# Editing a nanobody against nitrogen regulatory protein P-II

The target was nitrogen regulatory protein P-II from Nitrospirota: MKMLLVIFRQSLDEDIGELLQELNLKAFTEAPKVLGIGEAGRAADTLQQPGFNSLILSALEDEQARDVIERLTVFRDALSRKQHGAKIPLRVFVLPCEQVI

The starting nanobody was: QVQLQESGGGLVQPGGSLRLSCAASGFTSISGAASWVRQAPGEGREWVSGISSTGTRTDYADSVKGRFTIARDNVKNTLYLLMDSLKSDDTAVYYCAKARVVFTDIDLEDIESWGQGTQVTVSS

Modelled complex:
């Protein structure tokens, strides 16, 4: 079992939401509008201000986690091409996990 | 792999209308963002219109805005293109396409599956 941690700039909320709906991902926790600074964090309302991120957590079986990661990778790569090779403010981490309750 | 089948093409006079349909078959569905793409004789493929998986977002090429309407019926697993005010420049093979991305204005290289195409001919 893997804990999937998806962190992305607030501007991607609609696209990520649609992607998760298409994947029929029904069990996740979302923390919208969290403050974050990273490689793409300078994309806030001004160049000097940090932006808001959204955070999604989901515990998945290994095969499901692989499928979700693949689709997120395809999304990131396609969006980067639309933006002329720009770095996309999307990070995905995978943690081993055990659900005890 | 998605199997897509277009229908509704044909010969029409300028100013006429046609409705194209696309049905998915086999064990696949037209889930995700879907598009209509056309190829005129001797030209490359041109994206025409796209629609999000839920149908709530739509987009159109400038050449067809105001004349074409994209719609989907997720219960029937069917995509539609309503074409009004047809011009000779609209003569092409029209393809139904499914992408693995959520954008409505997708690049052709992001298309996962293509239909067989249906011919639309606009001539006097």
């Amino acid at each position: 079992m893997k804990m999937l941690l998806v962190i992305f700039r607030q501007s991607l909320d609609e696209d990520i939401g649609e992607l998760l709906q298409e994947l029929n991902l029904k069990a996740f926790t979302e923390a919208p509008k969290v403050l974050g600074i990273g490689e793409a964090g300078r994309a806030a309302d001004t160049l000097q201000q940090p932006g808001f991120n959204s955070l999604i957590l989901s515990a998945l079986e290994d095969e499901q986690a692989r499928d979700v990661i693949e689709r997120l990778t395809v999304f990131r790569d396609a969006l980067s091409r639309k933006q002329h090779g720009a770095k996309i403010p999307l990070r995905v981490f995978v943690l081993p996990c055990e659900q005890v309750i | 792999q998605v199997q897509l089948q277009e229908s509704g093409g044909g010969l029409v006079q300028p100013g006429g209308s046609l409705r194209l349909s696309c049905a998915a078959s086999g064990f696949t569905s037209i889930s995700g963002a879907a598009s209509w793409v056309r190829q005129a004789p001797g030209e490359g493929r041109e994206w025409v219109s796209g629609i999000s998986s839920t149908g709530t977002r739509t987009d159109y090429a400038d050449s067809v805005k105001g004349r074409f309407t994209i719609a989907r019926d997720n219960v029937k697993n069917t995509l539609y293109l309503l074409m009004d005010s047809l011009k000779s420049d609209d003569t092409a093979v029209y393809y139904c396409a499914k992408a693995r991305v959520v954008f409505t204005d997708i690049d052709l290289e992001d298309i996962e599956s293509w239909g067989q195409g249906t011919q639309v001919t606009v001539s006097s």

The site considered here was a helical surface of the target with an acidic stretch (E14, D15, E18 and E22, beside Q21), a hydrophobic patch (L19, V74, F75, A78, L79) and basic residues (R71, R81, K82). Every structure and outcome below was computed rather than measured.

Numbering ran sequentially along each chain, not by an antibody scheme. All edits were to the binder, each mutant being built on the current lead, the best design up to that point.

## The CDR2 and CDR3 loops

Mutant 1 combined R57K in CDR2 with D107W in CDR3. The starting design could not be placed reliably on the target, so its contacts were unknown. Put simply, the edits were predicted to make the binder stick less tightly. The mutant's placement was also uncertain, leaving the loss unexplained.

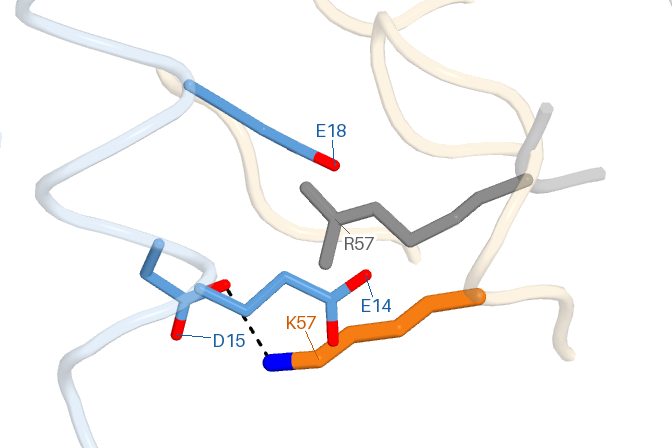
R57K with target E14, D15 and E18; close-ups show the old side chain in gray, the new in orange and target residues in blue. Each close-up shows one of several predicted models, with close polar atoms joined by dashes; the discussion ignores those that don't recur across predictions.

Mutant 2 carried R57Y and V102E. Benchmarked against the current lead, it ranked lower for predicted binding. No dependable pose emerged to suggest why.

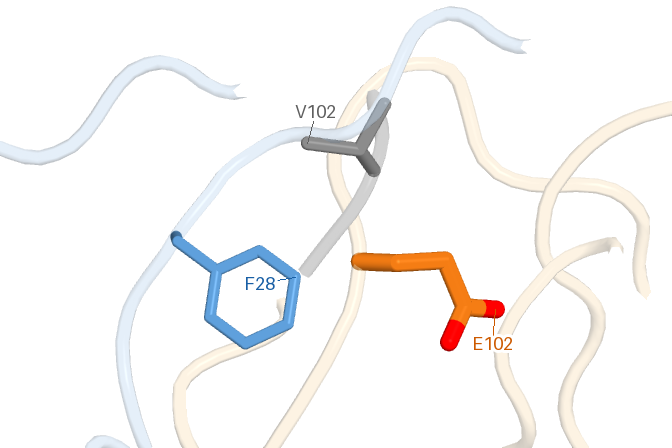
V102E with target F28, the old binder laid onto the new pose.

Mutant 3 made the conservative edits S53T and F103L. In silico, they left affinity about the same. The pose stayed unresolved, and neither edit was kept.

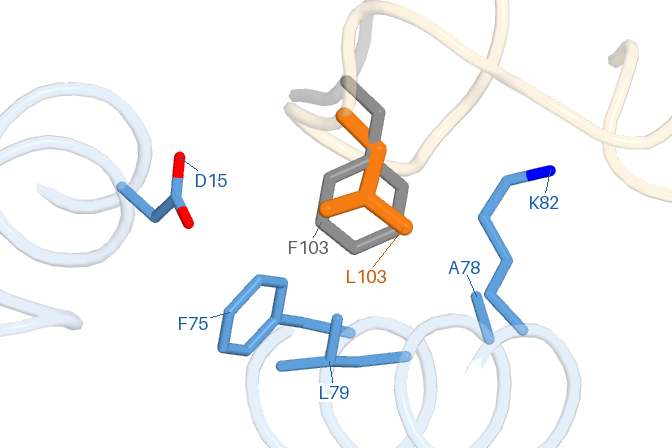
F103L with target D15, F75, A78, L79 and K82.

Mutant 4 paired R57N with F103I. Judged against the current lead, its modelled hold was looser, again without a trustworthy pose. Every replacement of R57 had accompanied a decline, hinting that arginine was useful there, though none was tested alone.

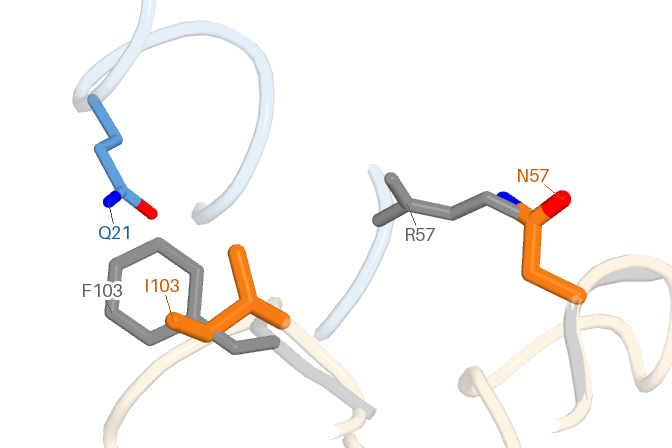
F103I and R57N with target Q21, the old binder laid onto the new pose.

## Positions 31 and 53 and the acidic stretch

Mutant 5 introduced S31N in CDR1 and S53R in CDR2, replacing serines with no known contacts. The bottom line was greatly improved predicted binding, and this became the current lead. A defined pose appeared: N31 hydrogen-bonded to the backbone of target E22, while R53 lay against E18 and E22 and formed a salt bridge with E18. A long, positive side chain plausibly suited these glutamates, though the two edits could not be separated.

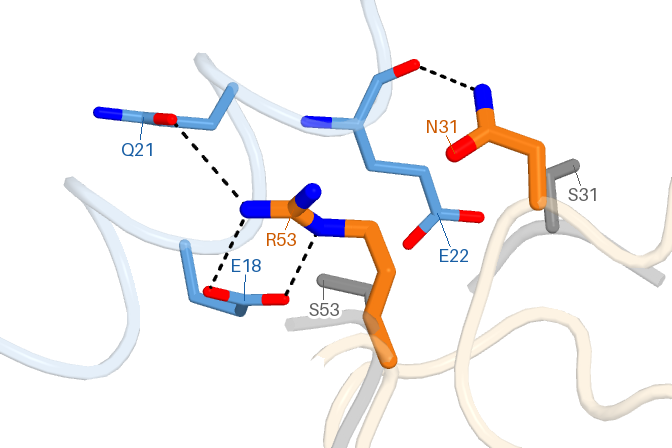
S53R and S31N with target E18, Q21 and E22.

Mutant 6 applied R53Y and D107E to residues that salt-bridged target E18 and R81, respectively. Put simply, it was predicted to stick less tightly. Y53 rested on target Q21 and E22 and made a backbone hydrogen bond with E18, while E107 only grazed K82. Both bridges were gone, as was one from binder K98 to target E22, so lost charge pairing was a likely cause.

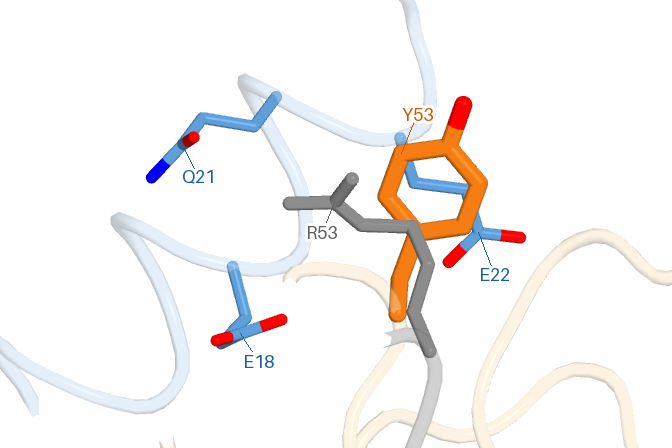
R53Y with target E18, Q21 and E22.

Mutant 7 combined R53W with E109R, again changing salt-bridge partners of target E18 and R81. Against the current lead, it ranked lower for predicted binding. W53 leaned on target Q21 and E22, and R109 put a positive charge near R81. Binder T54 gained a hydrogen bond to E18, apparently too little to replace the bridges.

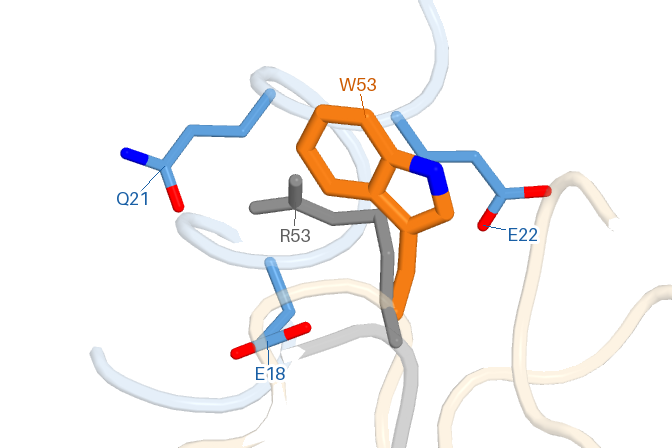
R53W with target E18, Q21 and E22.

Mutant 8 joined R53I, at the E18 contact, with D110E, at another salt bridge to target R81. In silico, affinity fell sharply, and the binder could no longer be placed with confidence. Isoleucine lacked arginine's reach and charge, though the longer acid at 110 may also have mattered.

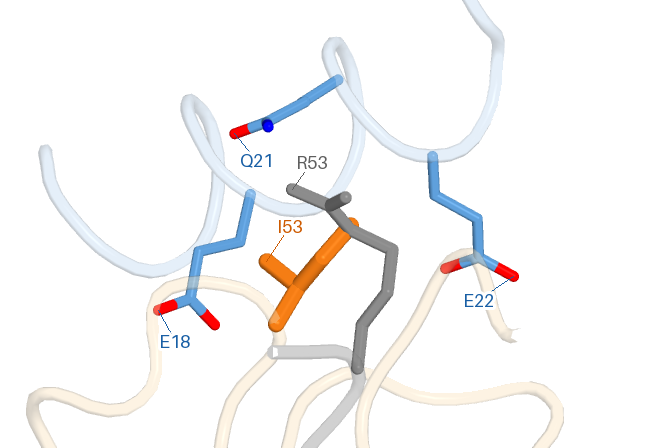
R53I with target E18, Q21 and E22.

## CDR3, the hydrophobic patch and its basic neighbours

Mutant 9 carried V102P and E109R. V102 had touched target D15, E18, L19 and F75, and E109 had bridged to R81. Judged against the current lead, the modelled hold was firmer, and both edits were carried forward. P102 sat against target D15, L19 and F75. R109 faced the like charge of R81, and binder D107 lost its bridge to that residue, so the contacts did not explain the gain. Proline may have stiffened the loop in a useful shape.

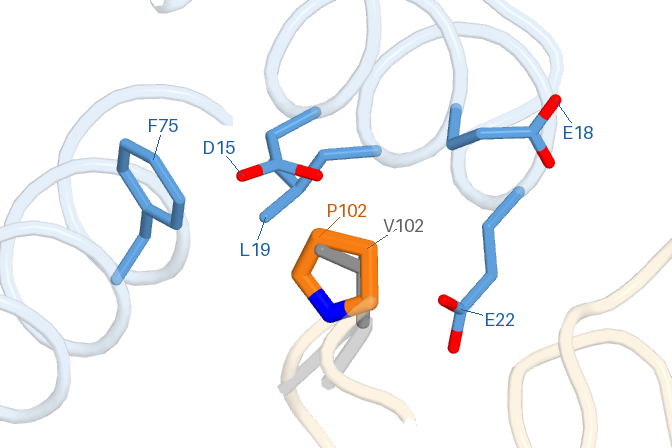
V102P with target D15, E18, L19, E22 and F75.

Mutant 10 made N31R and D105Y, where N31 had hydrogen-bonded to the backbone of target E22 and D105 had salt-bridged K82. The bottom line was much poorer predicted binding. R31 bonded to the backbone of target Q21 instead, and Y105 scarcely reached K82. The missing bridge or the added bulk could have been responsible.

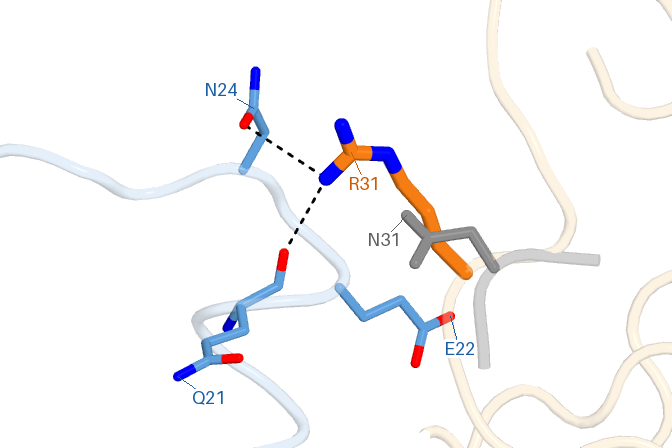
N31R with target Q21, E22 and N24.

Mutant 11 paired F103L with D105T. F103 had nestled against target F75, A78, L79 and K82, the lysine that D105 bridged. Put simply, the edits were expected to loosen binding. L103 kept the hydrophobic contacts but not K82, which T105 only brushed. Both smaller side chains seemed to cost grip on that lysine.

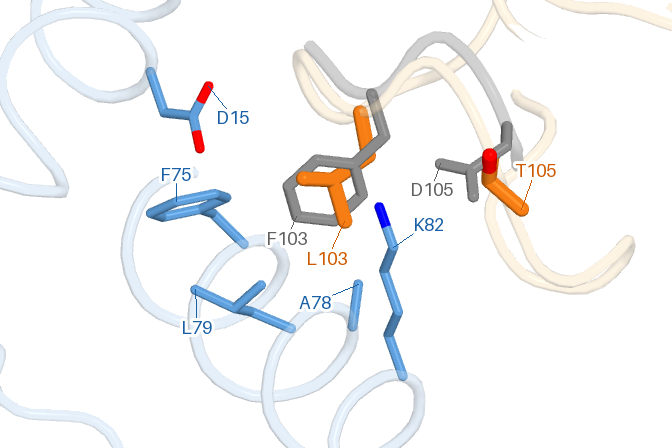
F103L and D105T with target D15, F75, A78, L79 and K82.

Mutant 12 carried R100W and D105Q. R100 had touched target V74 and made a backbone hydrogen bond with R71; D105 had paired with K82. Benchmarked against the current lead, it ranked lower for predicted binding. W100 lay against R71 and V74, and Q105 made a backbone hydrogen bond with K82. Every neutral replacement of D105 had accompanied a decline, suggesting that its charge mattered.

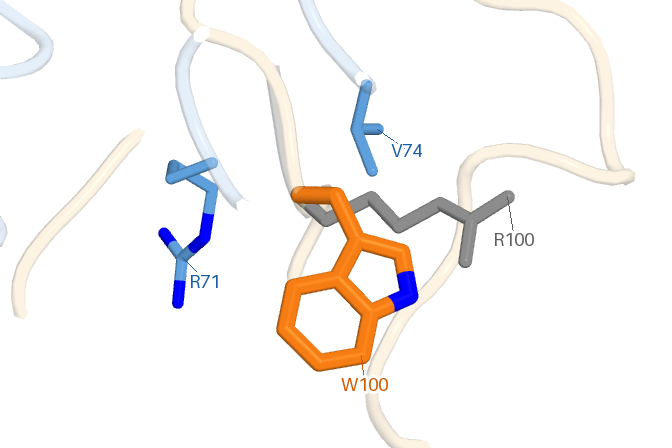
R100W with target R71 and V74.

Mutant 13 placed F103E at the hydrophobic patch and R109W beside target R81. In silico, affinity dropped steeply, with no reliable pose. Burying a carboxylate among nonpolar residues would be costly, although W109 may have contributed.

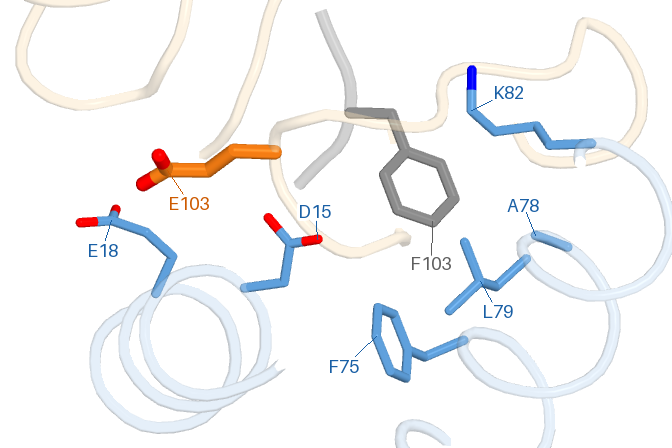
F103E with target F75, A78, L79 and K82, the mutant laid onto the earlier design's pose.

## Across the acidic stretch and the hydrophobic patch

Mutant 14 applied R53Y and K98Y to the salt-bridge partners of target E18 and E22. Its modelled hold was looser than the current lead's. Y53 touched E22 and made a backbone hydrogen bond with E18, while Y98 found no lasting contact. New backbone hydrogen bonds from binder G32 and T54 apparently could not make up for the lost charges.

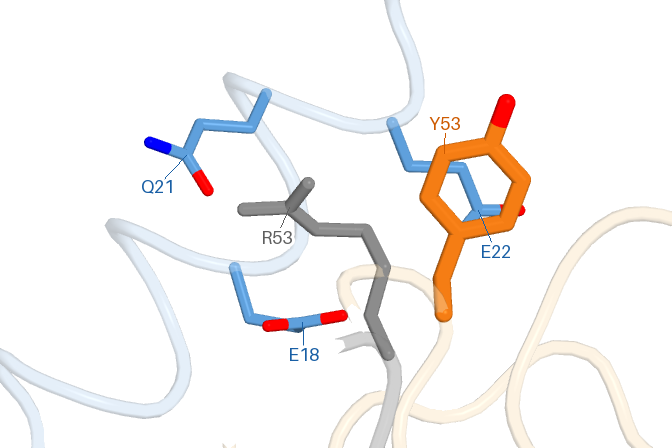
R53Y with target E18, Q21 and E22.

Mutant 15 combined A34V and R53W. A34 had no consistent contact, whereas R53 had bridged to target E18 and touched Q21. The bottom line was poorer predicted binding. V34 stayed unengaged, and W53 lay on Q21 and E22. Binder S52, W53 and T54 all hydrogen-bonded with E18, again suggesting that neutral bonds were no substitute for the salt bridge.

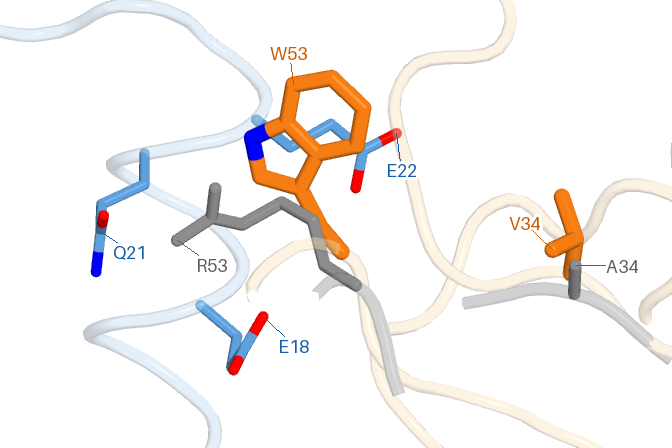
R53W and A34V with target E18, Q21 and E22.

Mutant 16 made R53T, at the E18 bridge, and P102L, where proline had met target D15, L19 and F75. Put simply, it was predicted to stick far less tightly. No credible pose remained; losing charge and loop rigidity together was one possible reason.

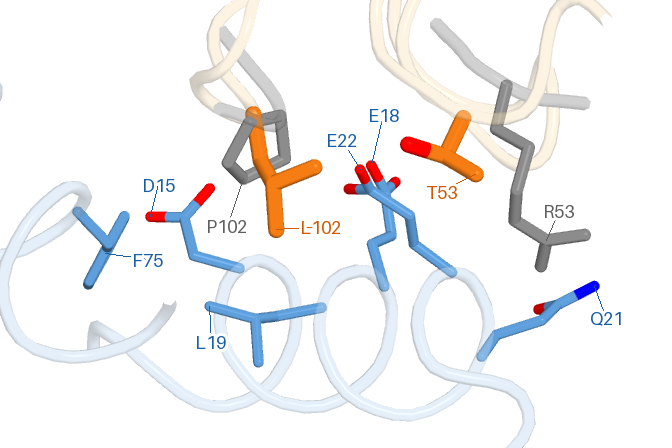
P102L and R53T with target D15, E18, L19, Q21, E22 and F75.

Mutant 17 changed the neighbours resting on target F75, through P102H and F103L. Against the current lead, it ranked far lower for predicted binding. H102 left the hydrophobic patch for target E18, L103 lost K82, and binder N31 and R100 lost their hydrogen bonds. F103L had appeared in milder outcomes, so the larger, polar histidine was the likelier cause.

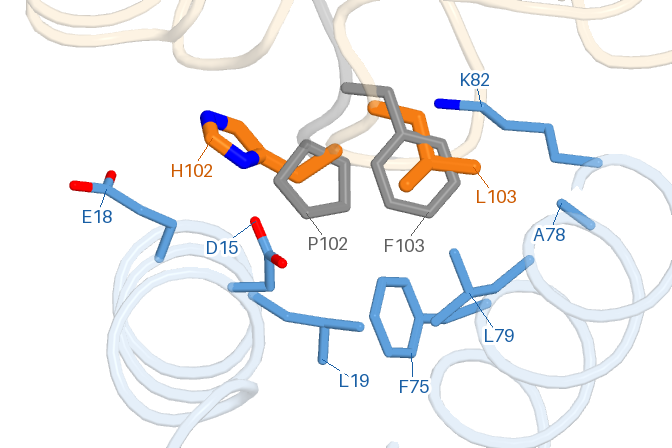
F103L and P102H with target D15, E18, L19, F75, A78, L79 and K82.

Mutant 18 carried N31K and V101S, at residues that had contacted target E22 and V74, respectively. In silico, affinity fell a long way, and the pose became uncertain. Serine offered less nonpolar surface, and lysine, like arginine earlier, may have been too long for position 31.

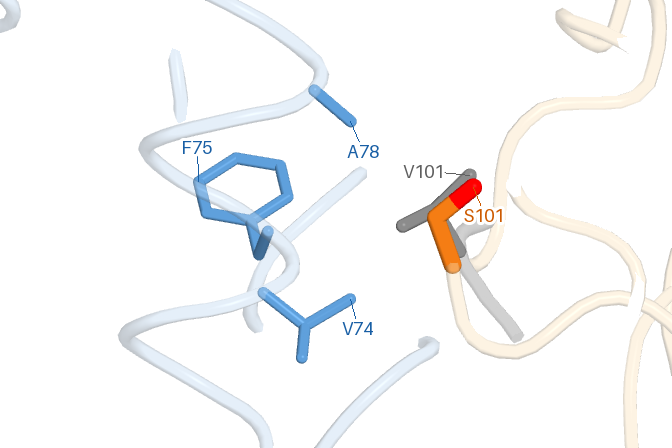
V101S with target V74, F75 and A78.

Mutant 19 paired T54S with F103W. T54 had only skimmed target E18, while F103 had covered F75, A78, L79 and K82. Judged against the current lead, its modelled hold was firmer, and both edits were kept. S54 hydrogen-bonded to E18, and W103 met the same residues as phenylalanine had. The new bond, the broader ring or both could have helped.

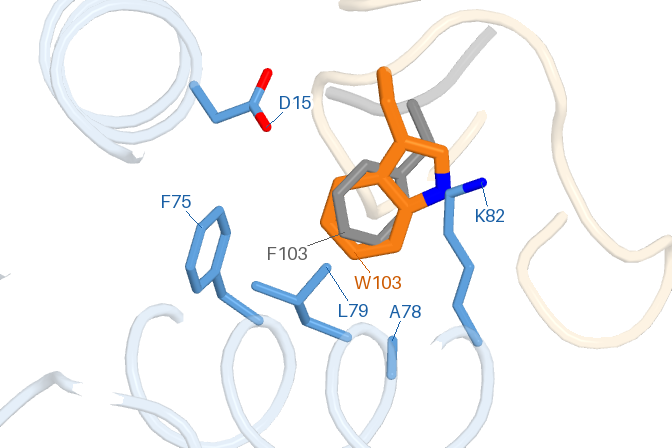
F103W with target D15, F75, A78, L79 and K82.

## The whole interface

Mutant 19 was the best design overall, predicted to bind far better than the start, with moderate confidence in its interface. It carried S31N, S53R, T54S, V102P, F103W and E109R: QVQLQESGGGLVQPGGSLRLSCAASGFTSINGAASWVRQAPGEGREWVSGISRSGTRTDYADSVKGRFTIARDNVKNTLYLLMDSLKSDDTAVYYCAKARVPWTDIDLRDIESWGQGTQVTVSS

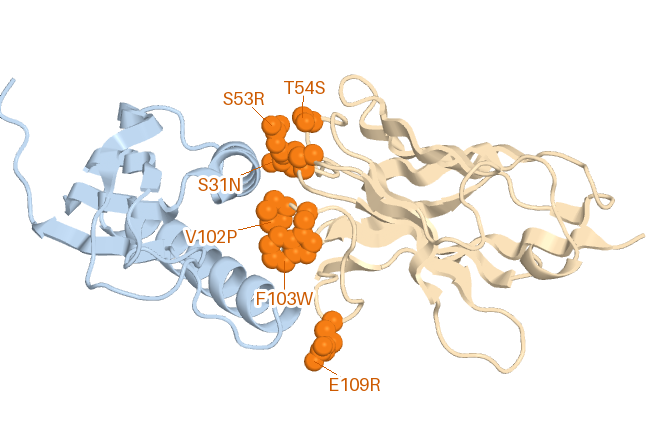
The final complex, with the target pale blue, the binder pale orange and side chains that differ from the start as orange spheres.

Because edits always came in pairs, the preferences at single positions remained inferences. Along the target's acidic stretch, the predictions favored positive binder residues: R53 for E18, K98 for E22, and R57 for E14 and D15. Compact hydrogen-bonding residues, N31 and S54, accompanied them.

On the hydrophobic patch, they favored a rigid proline at binder position 102 and a large aromatic at 103, with R100 meeting target R71 and V74. Binder aspartates at 105 and 110 complemented target K82 and R81. R109 was carried along beside a like charge, with no evidence that it helped by itself.

The predictions argued against neutral replacements at binder positions 53, 98 and 105, long basic residues at 31, bulkier or charged residues at 102, and an acid at 103.